Side-chain replacements in a nanobody against Vibrio glyoxalase

Target, glyoxalase from Vibrio: MTPSTKGVHHIGLTVSRLEESAKFFTGVLGWKEVKRNPDYPAIFVSDGTVMLTLWSTKTDSPTEFDRKANVGLHHLALLIETEELLVSLHERLKEEGVLIEFEPELVREGPAKHLMCYDPSGIRIEFFWAGV

Starting nanobody, numbered sequentially rather than by an antibody scheme: QVQLVESGGGLVQPGGSLRLSCAASGIDISGNYVGWYRQAPGKQRELVARSLNPDYTLYADSVKGRFTISRDNDKSTVYLQMNSLKPEDTAVYYCNIRGFDSENLQRIDSWGQGTQVTVSS

Computed backbone of the complex, before any changes:
């Protein structure tokens, strides 16, 4: 049976710090801002392969991201082309003051490696090099 | 409709140079990711270079220092300058453009037909 879907078109994320979260993707990761919706507000960003649609929270007291308590996103994993790029991204994340959960390390026995961090809205983001 | 046409391939001796061109029509290449991939006989297609702008440019380790990706947005053309060519660079080279249209949010993932590069004495 052939799958009915052809991968991910986009992922919608509710964010508490819209402009700062968008700048994390565009300024730190080199993504492009595709579009804005000023009414929601929302900002759409893309690395050319996937798009994230970032939507502002609609309350002054949003529920924080909590992968252990809230049904929803546990983390978002983004593919990194090479080990060298993973290392250089780590250095850029440190330089930009990004909250890093753990630095580049082997995924189990390897050769794949990953790191984990948080965007300005507290969303958990993994960068994953698949070892090849 | 998006159309990509590669050119500039050919036969060259080791140590030589070639400049590949990719003429794009039906798309504004400014602000989109452009890339070059290659596929040698019996191998999988692999990334050679990918770029959004000069600050966000990636090269495969095997071509760093020898190849340079660039673009001319006014001519809607993407380039790959290939210097110090080696026999292992022999492959069909493909141009790729990726992004999302801001008006309709349509995914853009367009490929050319490829141009052959052969490095042989």
């Amino acid at each position: 049976m052939t799958p009915s879907t052809k991968g991910v078109h986009h992922i919608g994320l509710t964010v508490s710090r819209l402009e700062e979260s968008a700048k994390f993707f565009t300024g730190v990761l080199g993504w492009k801002e595709v579009k804005r919706n000023p009414d929601y507000p929302a900002i759409f960003v893309s690395d050319g392969t996937v798009m994230l649609t970032l939507w502002s929270t609609k309350t002054d007291s949003p529920t924080e991201f909590d992968r252990k308590a809230n049904v929803g996103l546990h983390h978002l994993a983004l593919l990194i082309e090479t080990e060298e790029l993973l290392v250089s991204l780590h250095e850029r994340l440190k330089e930009e003051g990004v909250l890093i959960e753990f630095e580049p390390e082997l995924v189990r026995e390897g050769p794949a490696k990953h790191l984990m961090c948080y965007d300005p809205s507290g969303i958990r983001i993994e960068f994953f090099w698949a070892g090849v | 409709q998006v159309q990509l046409v590669e050119s500039g391939g050919g036969l060259v001796q080791p140590g030589g140079s070639l400049r590949l061109s990719c003429a794009a029509s039906g798309i504004d290449i400014s602000g989109n990711y452009v890339g070059w991939y290659r596929q040698a006989p019996g191998k999988q297609r692999e990334l050679v270079a990918r770029s959004l702008n000069p600050d966000y440019t990636l090269y495969a380790d095997s071509v760093k220092g020898r190849f340079t990706i660039s673009r001319d947005n006014d001519k809607s053309t993407v380039y790959l300058q290939m210097n110090s060519l080696k026999p292992e660079d022999t492959a069909v080279y493909y141009c790729n453009i990726r992004g999302f249209d801001s008006e309709n949010l349509q995914r853009i993932d367009s490929w050319g037909q490829g141009t052959q590069v052969t490095v042989s004495s």

All structures and outcomes described here are computed predictions, and none has been measured.

1. The first round makes the replacement Y56F in the nanobody's CDR2, and it is predicted to be tolerated. Y56 hydrogen-bonds to the backbone of target G27 and rests against target G30. F56 has no hydroxyl for that bond and lies against target V28, L29 and G30, while binder L47 loses its contact with target E81. The gains and losses appear to cancel, so the starting design remains the parent, the best design so far, on which the next replacement is made.

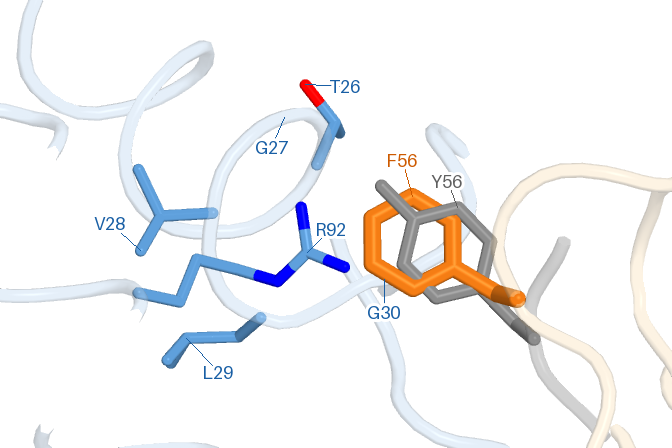
Y56F beside target T26 to G30 and R92, with the old side chain in gray, the new one in orange and target residues in blue. The close-ups each come from a single predicted structure, whose polar contacts are dashed; the text counts only contacts that most of the models share.

2. With S102A, in CDR3, the modelled interface deteriorates. S102 sits against target V34, whereas the alanine variant cannot be placed on the target with confidence. The serine hydroxyl may help shape the loop or interact with water, but the contact with V34 does not itself explain the loss. The parent keeps S102.

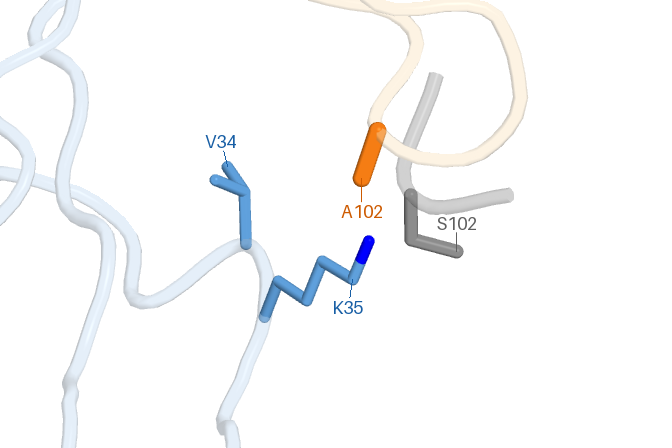
S102A shown with target V34 and K35.

3. G31L, in CDR1, leaves the modelled interface about as good as before. Glycine and leucine both make a backbone hydrogen bond to target K32, and in the variant binder Y33 gains a bond to the backbone of target S46. A main-chain bond needs no particular side chain, which probably explains the tolerance. The replacement is not carried forward.

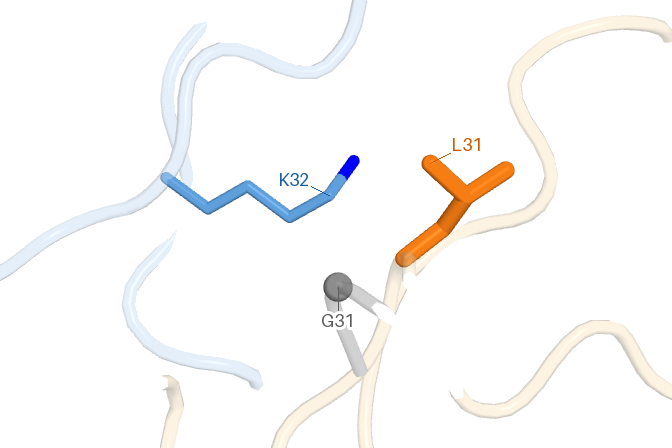
G31L shown with target K32.

4. The CDR3 replacement R107S is predicted to be damaging. R107 hydrogen-bonds to the backbone of target V8 and T49, and with serine no reliable complex emerges. Arginine's long side chain ends in a group that can donate hydrogen bonds in several directions, and serine is probably too short to bridge these two target loops. R107 stays.

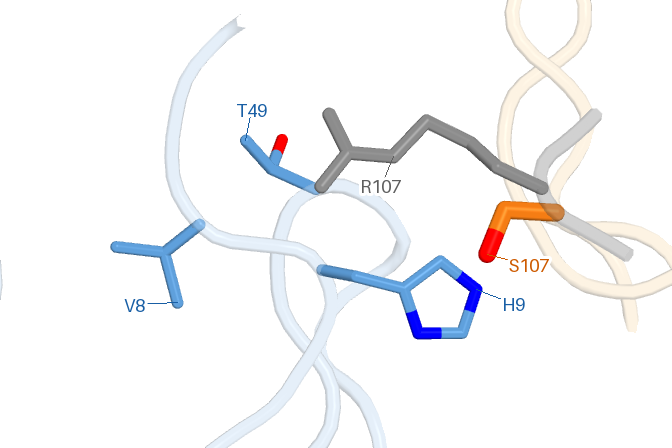
R107S overlaid on the parent's pose, with target V8, H9 and T49.

5. This round tries F100H in CDR3, and the modelled interface deteriorates. F100 nestles among target H9, V34, S46, T49, V50 and M51, a patch with considerable nonpolar surface. The histidine variant has no dependable placement. Histidine keeps a flat ring but is smaller and more polar, so it likely fills the site less well and costs more to bury. The parent is unchanged.

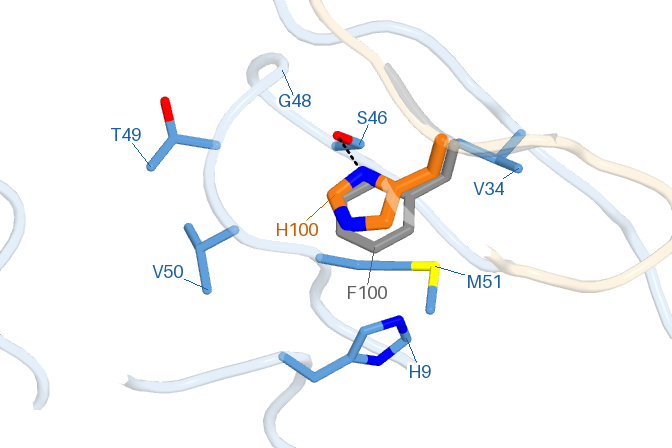
F100H among target H9, V34, S46, T49, V50 and M51.

6. F100W, at the same position, is predicted to be damaging. The phenylalanine's fit against target V34, M51 and their neighbours gives way to an uncertain binding arrangement. Tryptophan offers ample nonpolar surface, but its double ring may be too bulky. Together with round 5, this suggests a site matched to both the size and the nonpolar character of phenylalanine, which is retained.

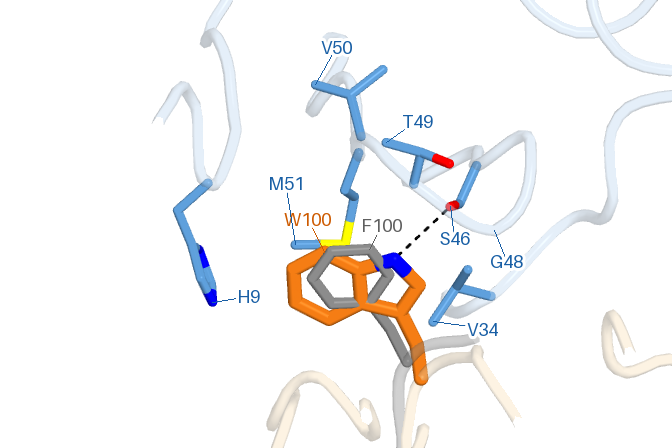
F100W among target H9, V34, S46, T49, V50 and M51.

7. When CDR3 receives L105D, the modelled interface deteriorates. L105 makes a backbone hydrogen bond to target H9 and leans on target F44 and M51; the aspartate variant finds no well-defined position. A carboxylate beside these hydrophobic side chains would give up water without gaining a charged partner, a plausible reason for the loss. The parent keeps leucine.

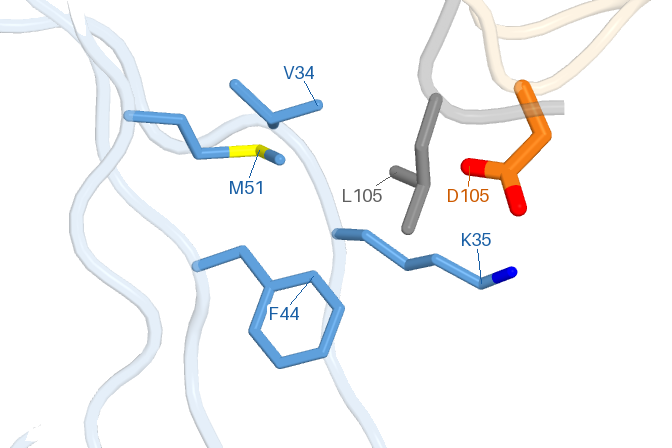
L105D overlaid on the parent's pose, with target V34, K35, F44 and M51.

8. N32R, in CDR1, is predicted to be damaging. Binder N32 only grazes target K32, yet with arginine the complex is no longer modelled convincingly. Placing a long, positive side chain near a lysine could cause repulsion or crowding. A residue that makes little contact is therefore not necessarily free to change, and N32 remains.

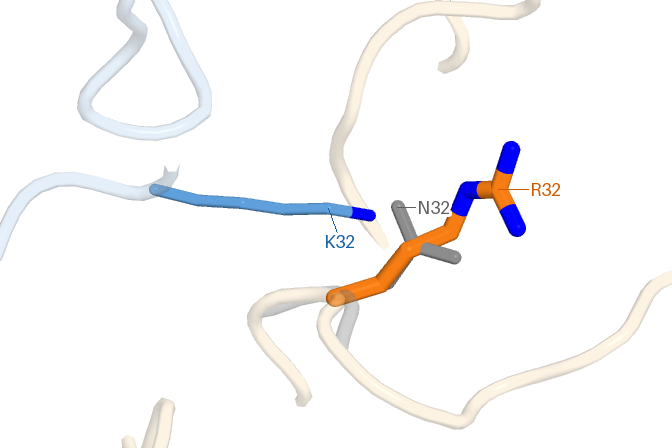
N32R overlaid on the parent's pose, with target K32.

9. With Y33F, in CDR1, the modelled interface improves. Y33 hydrogen-bonds to the backbone of target G30 and lies against target D47 and G48. F33 gives up the bond, keeps the latter contacts and also meets target W31. Losing the hydroxyl may let the ring settle more favorably, and an interface hydrogen bond can be worth little when it merely replaces one to water. This variant becomes the parent.

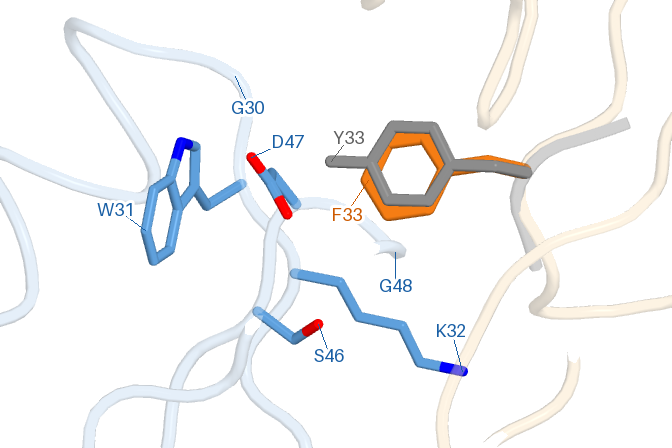
Y33F shown with target G30, W31, K32, S46, D47 and G48.

10. The CDR2 replacement R50A is predicted to be severely damaging. R50 forms a salt bridge with target E81, and alanine has neither the charge nor the reach to do so. The variant cannot be positioned reliably, which suggests that this ion pair is an important anchor. The parent keeps R50.

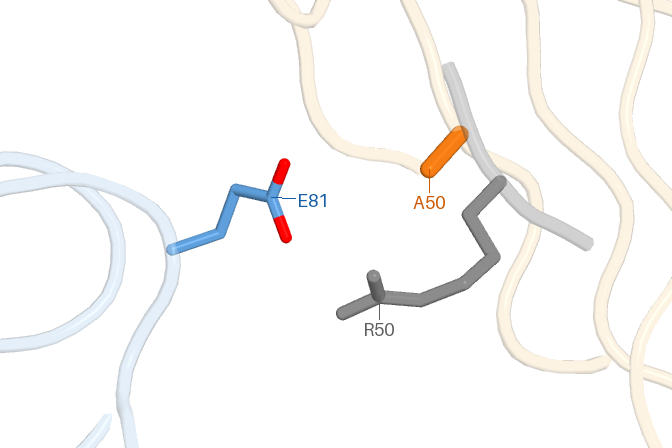
R50A shown with target E81.

11. This round introduces L105F in CDR3, and the modelled interface deteriorates sharply. Leucine fits against target F44 and M51, while phenylalanine leaves the binding arrangement unresolved. An aromatic ring might seem a natural partner for those residues, but it is larger and more rigid and may not fit the space. Hydrophobicity alone is apparently insufficient, and the replacement is dropped.

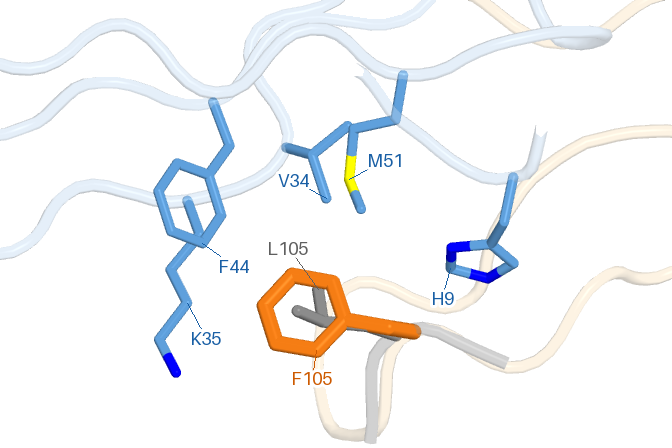
L105F shown with target H9, V34, K35, F44 and M51.

12. S102A, now made on the parent carrying F33, is predicted to be strongly damaging. As in round 2, the serine touches target V34 and the alanine variant yields no trustworthy complex. A loss in both backgrounds strengthens the inference that the hydroxyl matters to CDR3, although the contacts do not show how. S102 stays.

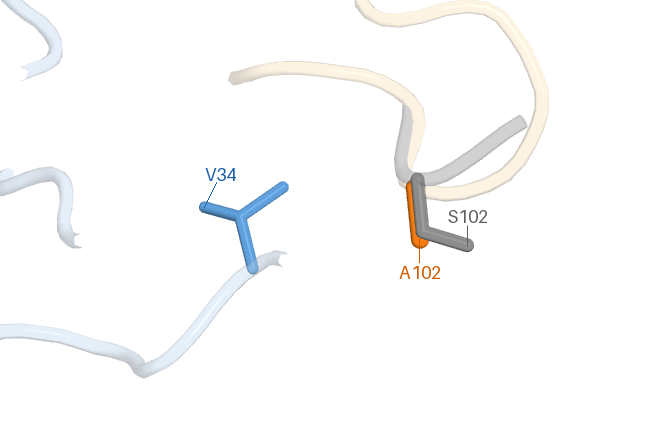
S102A shown with target V34.

13. With L105M in CDR3, the modelled interface deteriorates greatly. The parent's leucine contacts target F44 and M51 and bonds through the backbone to target H9, but the methionine variant has no settled placement. Methionine is nonpolar and similar in volume, yet unbranched and more flexible, so the site seems to depend on leucine's shape. The parent is unchanged.

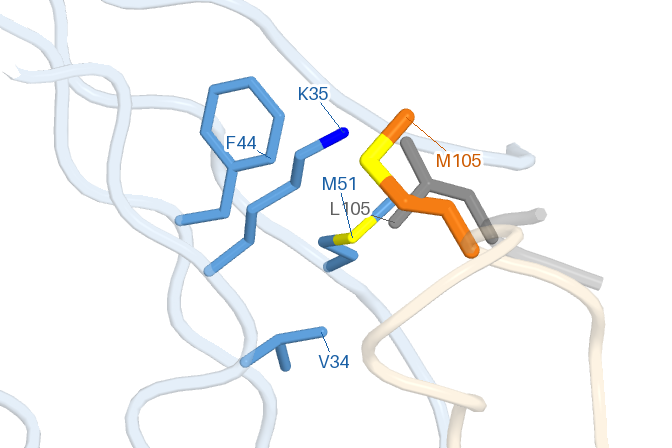
L105M shown with target V34, K35, F44 and M51.

14. Y56F, in CDR2 of the parent carrying F33, is predicted to be advantageous. Here Y56 only rests against target G30, without its earlier hydrogen bond to target G27, and F56 lies against both residues. In round 1 the same replacement cost a bond, whereas now it removes a hydroxyl with no partner on the target, which may explain the different result. The value of a replacement can thus depend on its background. F56 joins F33 in the new parent.

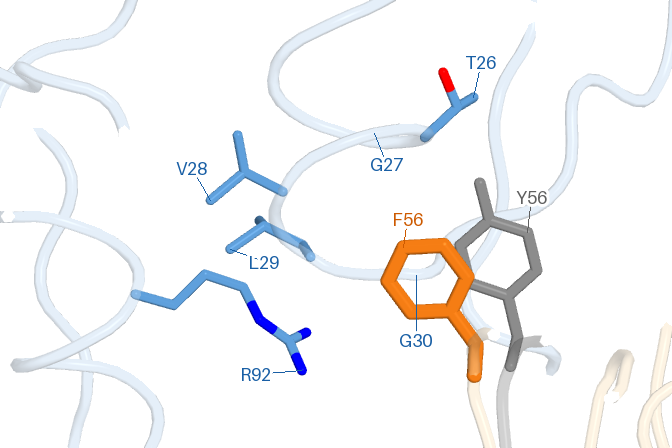
Y56F beside target T26 to G30 and R92.

15. L105I, in CDR3, is predicted to be damaging. Isoleucine preserves leucine's backbone hydrogen bond to target H9 and its contact with target M51, but no longer reaches target F44. Moving the branch closer to the backbone probably withdraws nonpolar surface from that ring. Like the other replacements at this position, it points to a need for leucine's particular geometry, and L105 is retained.

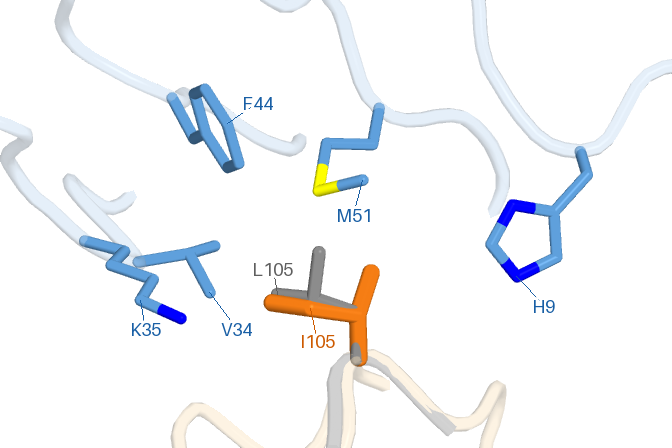
L105I shown with target H9, V34, K35, F44 and M51.

16. After L52A, in CDR2, the modelled interface improves. L52 presses against target K32, whereas A52 makes a backbone hydrogen bond to it. Binder S30 takes over from binder G31 in making another backbone bond to K32, binder F33 gains contact with target S46, and binder F56 with target V28. Binder D61 loses its contact with target E84. The smaller side chain plausibly lets CDR1 and CDR2 seat more closely, and A52 is carried into the new parent.

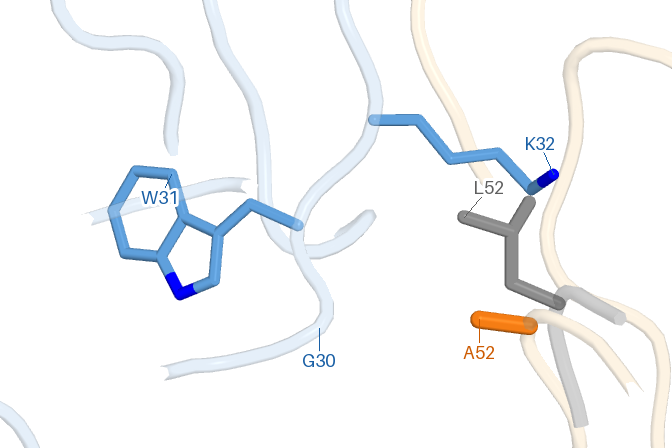
L52A shown with target G30, W31 and K32.

17. The CDR1 replacement G31K is predicted to be advantageous. Glycine and lysine alike only brush target K32, so the contacts do not explain the gain. An effect on loop conformation or overall charge is possible. Leucine was neutral here in round 3, but on a different parent, so the two side chains cannot be compared directly. K31 is kept.

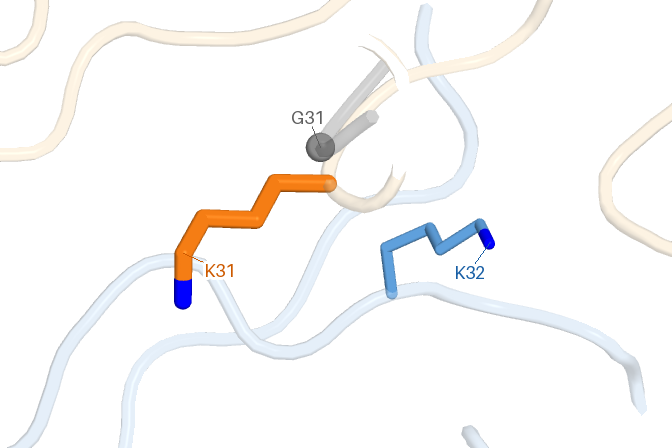
G31K shown with target K32.

The best design overall carries G31K, Y33F, L52A and Y56F. It is predicted to be far better than the starting nanobody, and its interface is modelled with confidence.

Final nanobody: QVQLVESGGGLVQPGGSLRLSCAASGIDISKNFVGWYRQAPGKQRELVARSANPDFTLYADSVKGRFTISRDNDKSTVYLQMNSLKPEDTAVYYCNIRGFDSENLQRIDSWGQGTQVTVSS

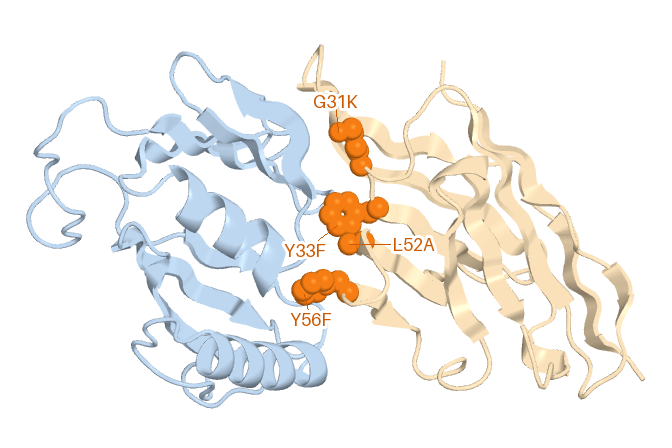
The whole final complex, with the target in pale blue, the binder in pale orange and the side chains that differ from the start as orange spheres.

Against this target, the predictions favor a precisely fitted CDR3. They call for phenylalanine at binder position 100, in the patch around target V34, V50 and M51, and leucine at 105, against target F44 and M51. They also favor arginine at 107, reaching the backbone of target V8 and T49, and serine at 102, beside target V34. In CDR2, they favor arginine at 50 to pair with target E81. The final model also sets binder L58 against target L85 and forms a salt bridge between binder K64 and target E84, though no round tests either.

Around target V28 to K32 and S46 to G48, the predictions prefer aromatic rings without hydroxyls at binder positions 33 and 56, with the gain at 56 seen only once F33 is present. A small side chain is favored at binder position 52, where it accompanies backbone bonding to target K32. Binder position 31 accepts larger residues, and lysine is favored over glycine for reasons that remain unclear.

The predictions disfavor shortening either binder arginine at 50 or 107, removing the hydroxyl at 102, and placing arginine at 32 near target K32. They also disfavor every tested change of size, shape or polarity at binder positions 100 and 105, even those that look conservative.